# Design review: a nanobody against UPF0434 protein GX446_02345

The target is the bacterial UPF0434 protein GX446_02345, and the binder is a nanobody numbered sequentially along the chain shown.

Target sequence: MIDTKLLEILACPACDSRPPVTLDGDTLACAECGRRYPIRDGIPIMLVDEAILPDQGGHETSGSSGT

Starting nanobody: QVQLVESGGGLVQAGGSLRLSCAASGRTSSIAANGWFRQAPGKERDIVAAINAHTGWTYYADSVKGRFTISRDNAKNTVYLQMNSLKPEDTAVYYCNALFIDARSYRLYESWGQGTQVTVSS

Computed backbone of the complex, before any changes:
Amino acid sequence: MIDTKLLEILACPACDSRPPVTLDGDTLACAECGRRYPIRDGIPIMLVDEAILPDQGGHETSGSSGT
Amino acid sequence: QVQLVESGGGLVQAGGSLRLSCAASGRTSSIAANGWFRQAPGKERDIVAAINAHTGWTYYADSVKGRFTISRDNAKNTVYLQMNSLKPEDTAVYYCNALFIDARSYRLYESWGQGTQVTVSS
């Protein structure tokens, strides 16, 4: 079993409170802000600029910026 | 996978200093965090310090705060534990640890070094 303090050092870089992230599929997810940090080829990308933002309803730029 | 090799342990008098090294090899870019643990005879293995491999954030157990410093040299894939003001209570086998993501399963795994003995005489 992985030590809790070791897991807690994997903290959300976007949050001042440094909440721990959890492994959720191919992302490391923050329960506080909802950001998900991608894991590419087994490499965690814990950068705010690379974070996947949470779905908070239909206000994101879906359907218009990819054309 | 990730392989770890500790070095730098030994015998030191109380009040002395020692620097432990932990060299990583293999898929070292998959390492998310590093830790140092210790286990005295007849006791459980306890975390001493941890470092986030990407942000550089650190954690220290209360018993070592202000005396021990964890650091990471990304160019050498090596983690260090600088131990100052050593006490007999610090006597233990010290293990380095890497928390890494397995590229096949996308799960967190640990890799451990072989351990290095630190003995602090009074």

All structures and binding effects described here are computed predictions; none has been measured.

## CDR1 and CDR3 around L10

The first candidate carries S30H/L99I, made on the starting nanobody, which serves as the template. In CDR1, binder S30 only grazes target G42 and P44. In CDR3, L99 is much more engaged, with its side chain against I2, L6 and L10 of the target. Predicted binding is essentially unchanged, so the template stays as it is. I99 keeps I2 and L6 but loses L10, while H30 finds no lasting partner on the target. Elsewhere, binder A32 loses L10, and W57 loses A11 and P13. Isoleucine is about as greasy as leucine, which may be why the swap is tolerated, though the paired mutation prevents a separate verdict on either position.

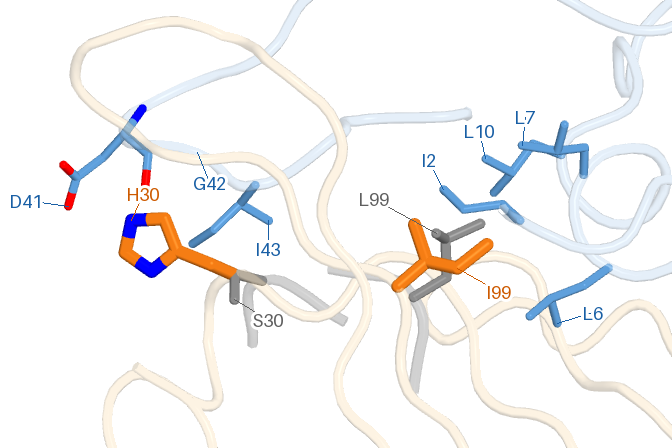
S30H/L99I in close-up, with the old side chains in gray, the new ones in orange and target residues, including L6, L10 and G42, in blue. Only one of the repeated predictions is pictured each time, with dashes for its possible hydrogen bonds; the discussion ignores those that don't recur across predictions.

## The CDR3 tip

The next candidate is Y106G. In the template, the Y106 ring lies against target D26 and I39. Removing it brings a predicted gain, and Y106G becomes the template. The nanobody settles into a shifted pose in which the backbone of G106 hydrogen-bonds with the backbone of target M46. Binder T55 now reaches R18, W57 reaches P20 and R107 reaches I43. In exchange, S29 loses I43, A32 loses L10 and H54 loses P44. A likely reason is size: without the bulky ring, the loop can come close enough for backbone pairing.

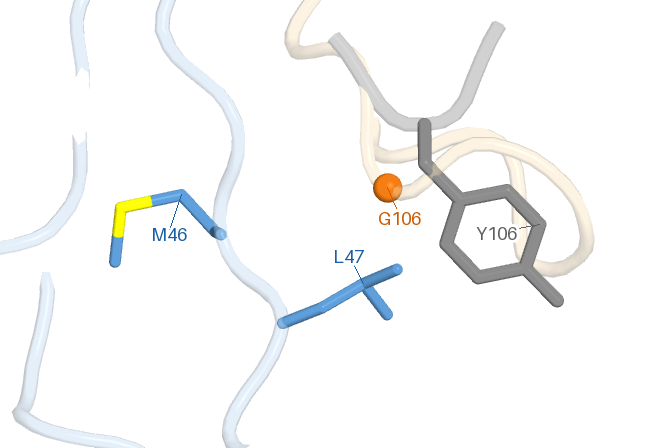
Y106G in close-up, with the old binder laid onto the new pose and target residues M46 and L47 drawn.

## CDR1 and CDR2 over the helix

G35A adds a single methyl group in CDR1, where binder G35 has only slight contact with target L6. The candidate and the template come out about level in predicted binding, and the template is kept. A35 does make a firmer contact with L6, but a methyl group adds very little greasy surface, which probably explains why the contact brings no visible benefit.

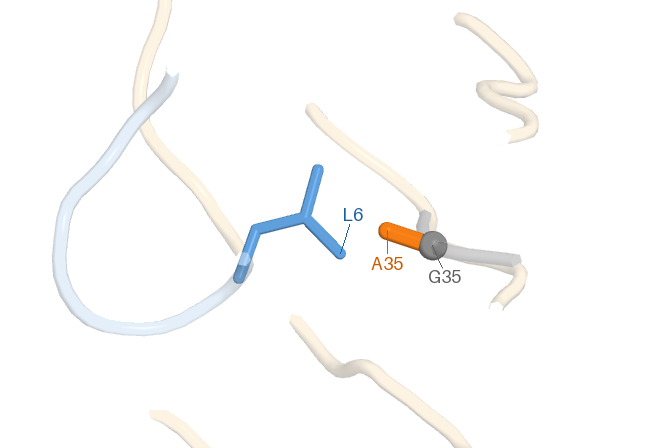
G35A in close-up, beside target residue L6.

Two CDR2 residues change together in N52Y/Y59F. The side chain of binder N52 hydrogen-bonds to the backbone of target I9, and Y59 lies against K5. This is a much poorer predicted binder, and the template does not change. The model does not settle on a reliable placement for the candidate, so its new contacts cannot be read. One plausible factor is the bulk of tyrosine at position 52, where a small polar side chain had been hydrogen-bonding. The effect of Y59F cannot be separated from it.

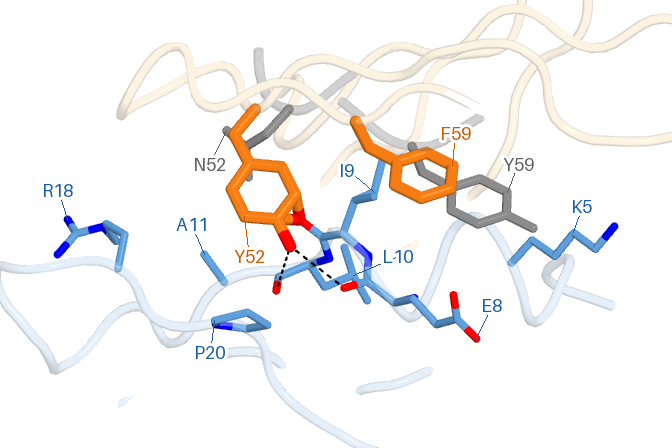
N52Y/Y59F in close-up, with target residues K5, E8, I9 and R18 among those drawn.

W57R is also in CDR2. In the template, the W57 ring rests on target R18, P19 and P20. With arginine there, predicted binding is stronger, and W57R is carried forward into the template. The R57 side chain hydrogen-bonds to the backbone of target E8 while touching I9 and P20. The inferred advantage is that arginine combines a polar interaction with contact along its length, whereas tryptophan was making contact without a hydrogen bond.

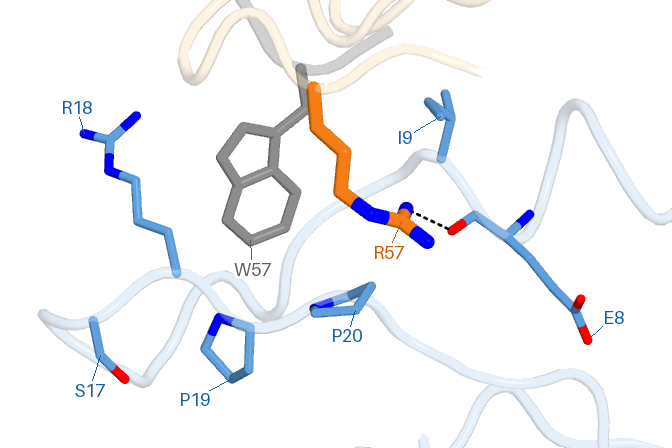
W57R in close-up, with target residues E8, I9, R18 and P20 among those drawn.

## CDR3 from the M46 backbone to the L6–L10 patch

G106A tests the smallest possible side chain at the CDR3 tip, where G106 pairs backbone to backbone with target M46. The result is a predicted loss, and glycine remains in the template. The hydrogen bond to M46 survives, and A106 even gains contact with L47. The added contact therefore does not account for the result; a reasonable inference is that this position has little tolerance for even a methyl group, or benefits from glycine's flexibility.

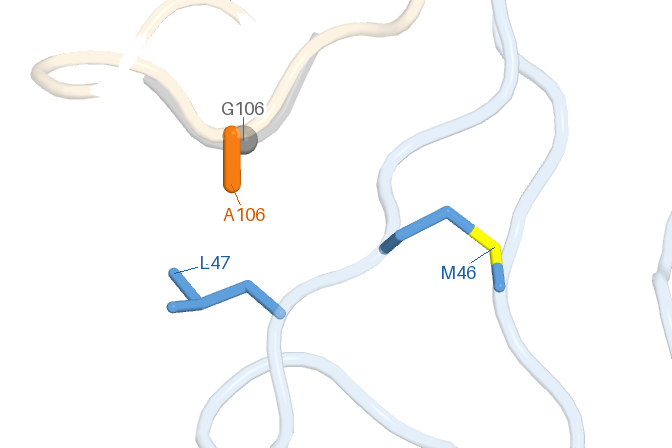
G106A in close-up, with target residues M46 and L47 drawn.

L99F enlarges a side chain that, in the template, sits against target I2, L6 and L10. Predicted binding is much weaker, so L99 is retained. F99 still meets all three residues and adds L7, which means that a count of neighbors would point the other way. Phenylalanine is larger and more rigid than leucine, and it may simply fit this greasy patch poorly.

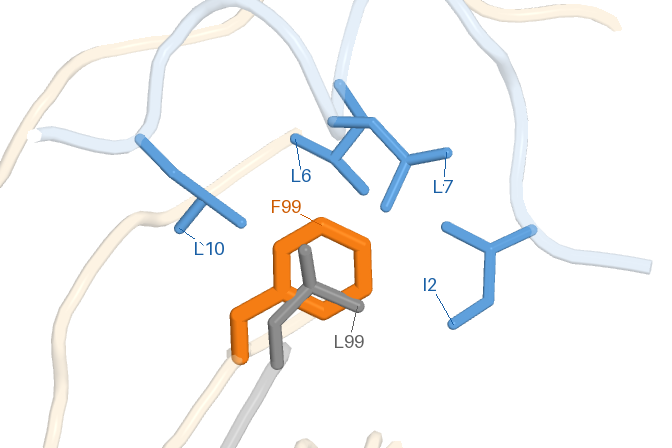
L99F in close-up, with target residues I2, L6, L7 and L10 drawn.

A32L/R107E joins a CDR1 mutation to a CDR3 one. Binder A32 has only a light touch on target L10, while R107 lies against I43 and I45. The pair is a better predicted binder than the template and replaces it. L32 now makes solid contact with L10; E107 keeps I43 but gives up I45. Nearby, binder L108 moves from L10 to M46. Leucine's larger greasy surface suits L10, which could contribute to the gain, but the two mutations were not tried apart, so neither can be given the credit.

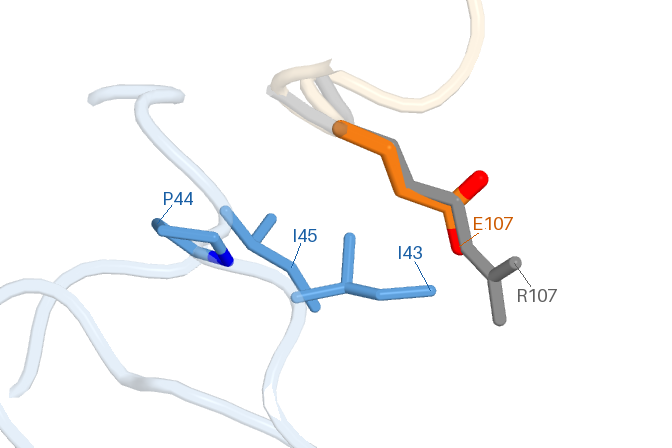
The R107E half of A32L/R107E in close-up, with target residues I43, P44 and I45 drawn.

## CDR2 and the flank of CDR3

I51W/R57Y alters two CDR2 positions. Binder I51 is at the margin of target I9, while the R57 side chain hydrogen-bonds to the backbone of E8 and touches I9 and P20. The candidate shows a predicted loss, and the template stands. Y57 keeps only I9, W51 is no more engaged with I9 than isoleucine was, and binder Y109 picks up I43. Losing the hydrogen bond at position 57 is a plausible cost, although the bulk added at position 51 may also matter.

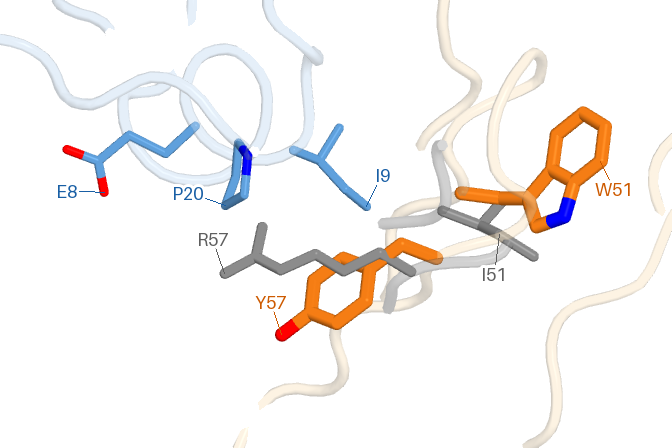
I51W/R57Y in close-up, with target residues E8, I9 and P20 drawn.

L99A/Y109Q changes two CDR3 residues. Binder L99 fills the space against target I2, L6 and L10, and Y109 has a marginal contact with I43. Predicted binding drops sharply, and the template is unchanged. A99 retains only a faint contact with L6, and Q109 has no stable partner. Binder L108 swings from M46 to I2 and L10, while E107 gains I45, yet these new contacts do not make up the difference. The loss of greasy surface at position 99 is the likelier cause, but the pairing leaves some doubt.

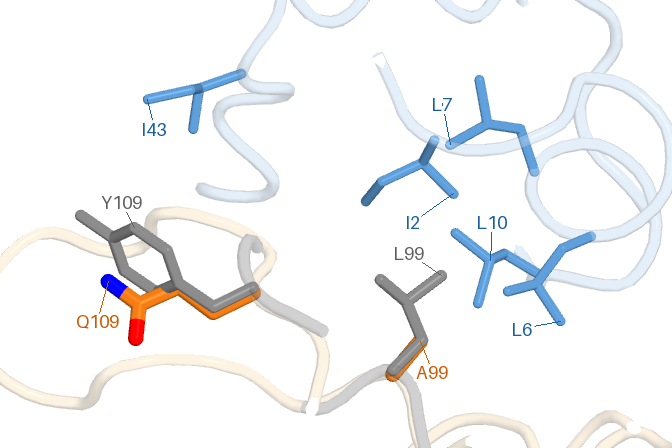
L99A/Y109Q in close-up, with target residues I2, L6, L10 and I43 among those drawn.

L108R puts a charged side chain in the middle of CDR3. Binder L108 pairs backbone to backbone with target P44, and its side chain rests on P44 and M46. The candidate is a far poorer predicted binder, so leucine stays in the template. The model gives no trustworthy placement for R108, leaving its contacts unknown. A positive charge in place of a greasy side chain next to proline and methionine is a sensible suspect.

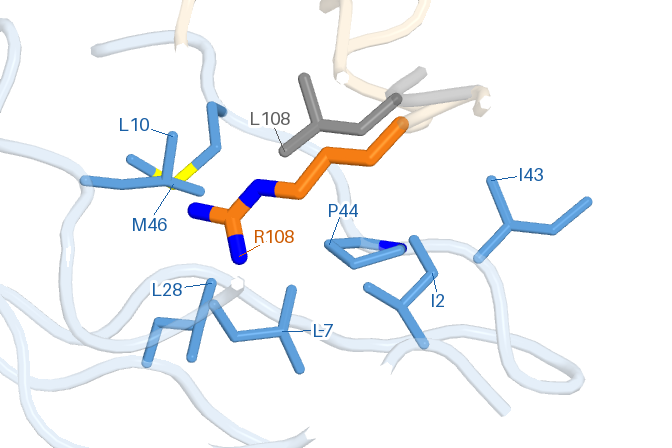
L108R in close-up, with the variant laid onto the earlier design's pose and target residues P44 and M46 among those drawn.

Y59L returns to CDR2, where the Y59 ring lies against target K5. Predicted binding is weaker, and tyrosine is kept. L59 still touches K5 and adds I9, so lost contact is not the explanation. Leucine does lack an aromatic ring, which can sit favorably beside a lysine's positive charge, and that may be what is missed.

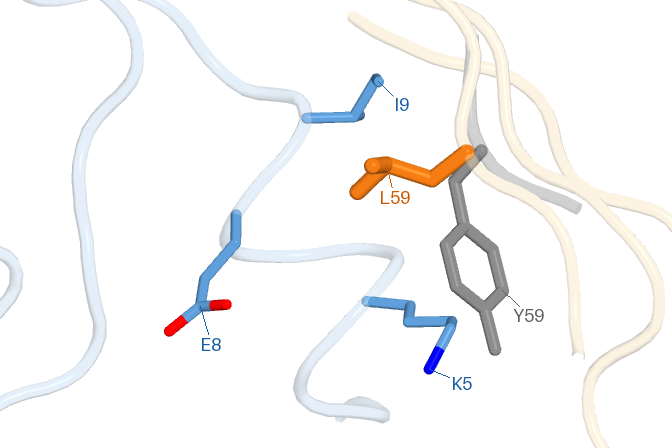
Y59L in close-up, with target residues K5, E8 and I9 drawn.

## The CDR3 loop against I43–L47

S105G removes a small polar side chain next to the CDR3 tip. Binder S105 comes only marginally close to target I45 and L47. The change costs predicted binding, and the template keeps its serine. G105 has the same marginal contacts, while E107 gains I45 and Y109 gains I43. The contacts do not explain the loss; extra flexibility beside G106 is one possibility.

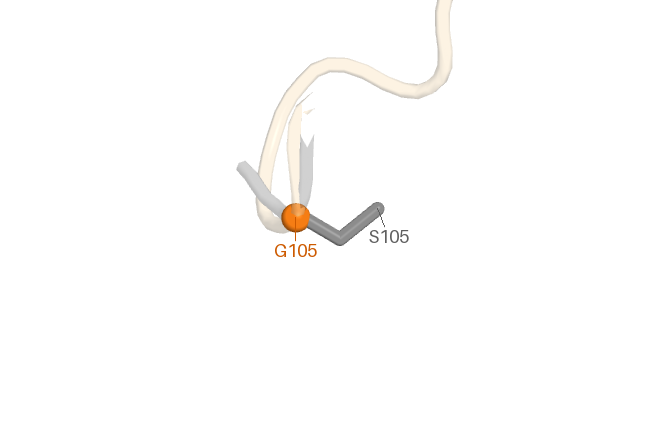
S105G in close-up, where no target residue is close enough to be drawn.

E107F replaces a charged residue with an aromatic one. In the template, E107 lies against target I43. The candidate is a poorer predicted binder, and E107 remains. F107 touches both I43 and I45, so it makes more greasy contact than glutamate did. The contacts offer no reason for the drop.

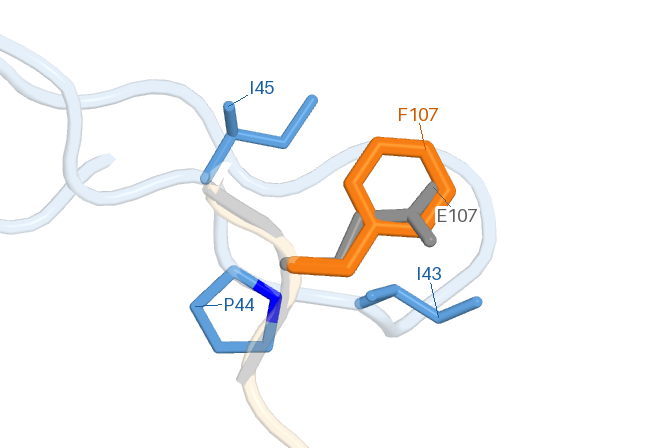
E107F in close-up, with target residues I43, P44 and I45 drawn.

G106N places a polar side chain at the CDR3 tip, where G106 holds its backbone hydrogen bond with target M46. A large predicted loss follows, and the template keeps glycine. The pose shifts: the bond to M46 is gone, and N106 hydrogen-bonds to D26 instead. Binder R27 gains a hydrogen bond to the backbone of D41, L32 gains P44 and H54 gains M46, but F37 and I47 both lose L6, and R57 loses P20. The side chain's size probably disfavors the close backbone pairing.

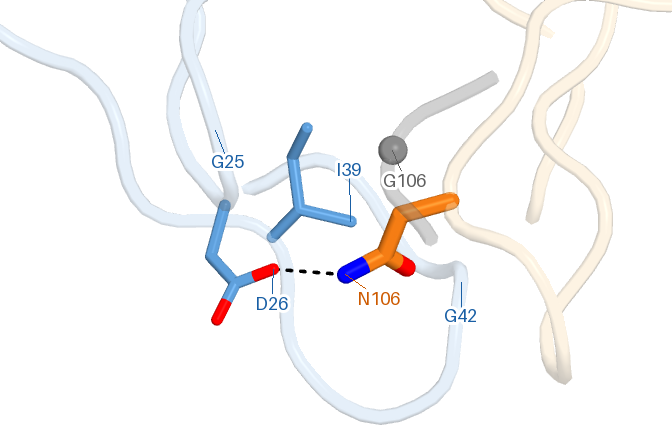
G106N in close-up, with the old binder laid onto the new pose and target residues D26 and I39 among those drawn.

G106S offers a smaller polar side chain at the same place, again replacing the glycine paired with target M46. Predicted binding is much weaker here too, and the template is unchanged. The pose shifts and the M46 bond disappears, leaving S106 with faint contacts to L23, G25 and D26. Binder R27 gains the backbone of D41, L32 gains P44 and I101 gains I39, while F37 loses L6, R57 loses P20 and E107 loses I43. Even a small side chain seems to be poorly accommodated at this position.

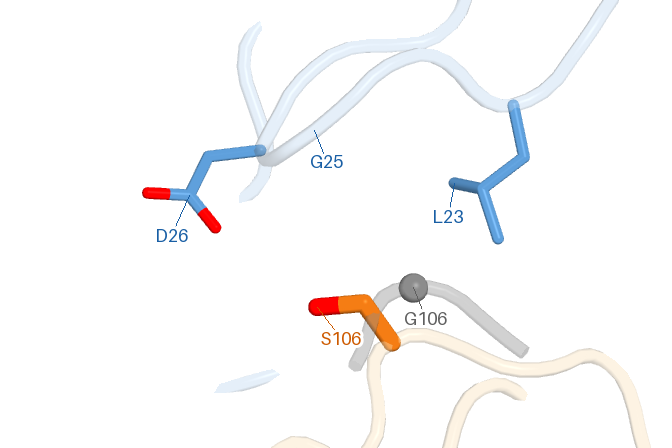
G106S in close-up, with the old binder laid onto the new pose and target residues L23, G25 and D26 drawn.

## CDR1 facing the helix

A33K introduces a long, charged side chain in CDR1. Binder A33 is only just within reach of target L6, I9 and L10. The outcome is a severe predicted loss, and alanine stays. No dependable placement emerges for K33, so its contacts cannot be described. Lysine's charge and length are both poorly matched to these greasy neighbors, which is the probable reason.

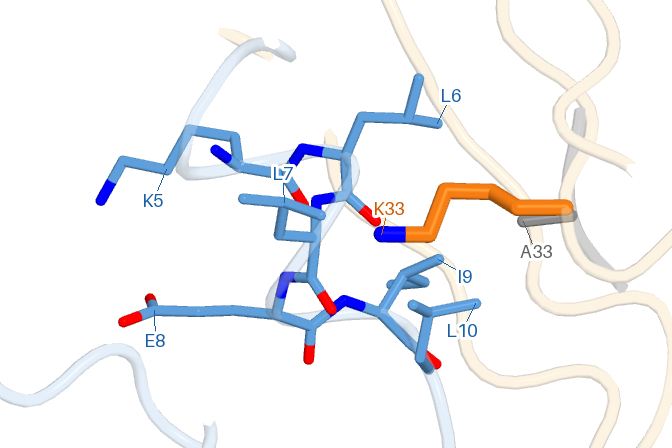
A33K in close-up, with the variant laid onto the earlier design's pose and target residues L6, I9 and L10 among those drawn.

## The best design

The strongest predicted binder is the template carrying A32L, W57R, Y106G and R107E together. Its predicted gain over the starting nanobody is large, and its modelled interface is confident.

Best nanobody: QVQLVESGGGLVQAGGSLRLSCAASGRTSSILANGWFRQAPGKERDIVAAINAHTGRTYYADSVKGRFTISRDNAKNTVYLQMNSLKPEDTAVYYCNALFIDARSGELYESWGQGTQVTVSS

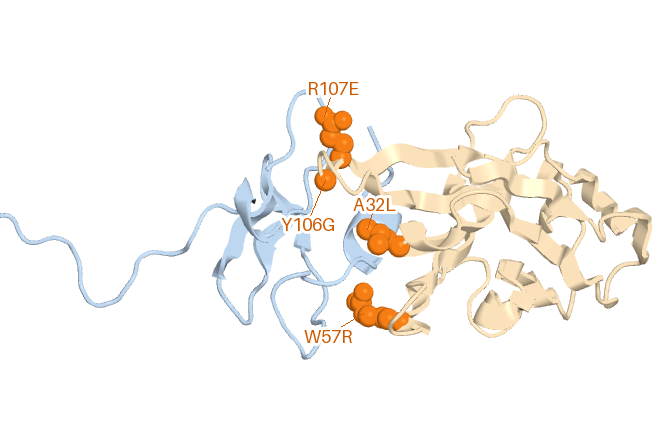
The whole final complex, with the target in pale blue, the binder in pale orange and the side chains that differ from the start shown as orange spheres.

## What this target wants from a binder

The predictions favor a greasy CDR3 core. Binder position 99 wants a mid-sized aliphatic side chain against target I2, L6 and L10: leucine serves well, isoleucine looks tolerable in a paired test, and phenylalanine is strongly disfavored. Alanine also looks too small, though it was tried only alongside Y109Q. Position 108 wants leucine over P44 and M46, not a positive charge.

At position 106, glycine is favored over tyrosine, alanine, serine and asparagine. Its backbone bond with M46 is worth protecting, but keeping that bond is not enough, as alanine shows. Serine is preferred to glycine at position 105.

In CDR2, arginine at position 57 is favored over tryptophan, reaching the backbone of E8 while touching I9 and P20. Tyrosine there looks worse, with the doubt that I51W came with it. Position 59 favors tyrosine over leucine beside K5. N52, which hydrogen-bonds to the backbone of I9, is best left alone until it is tested singly.

In CDR1, position 33 should stay small and uncharged, and position 35 accepts glycine or alanine equally. Leucine at position 32 and glutamate at position 107 are favored as a pair, with their separate shares unknown; phenylalanine at 107 is disfavored despite its extra contact. The broader caution is that more contact does not reliably mean stronger predicted binding: size, charge and loop shape have to suit the site as well.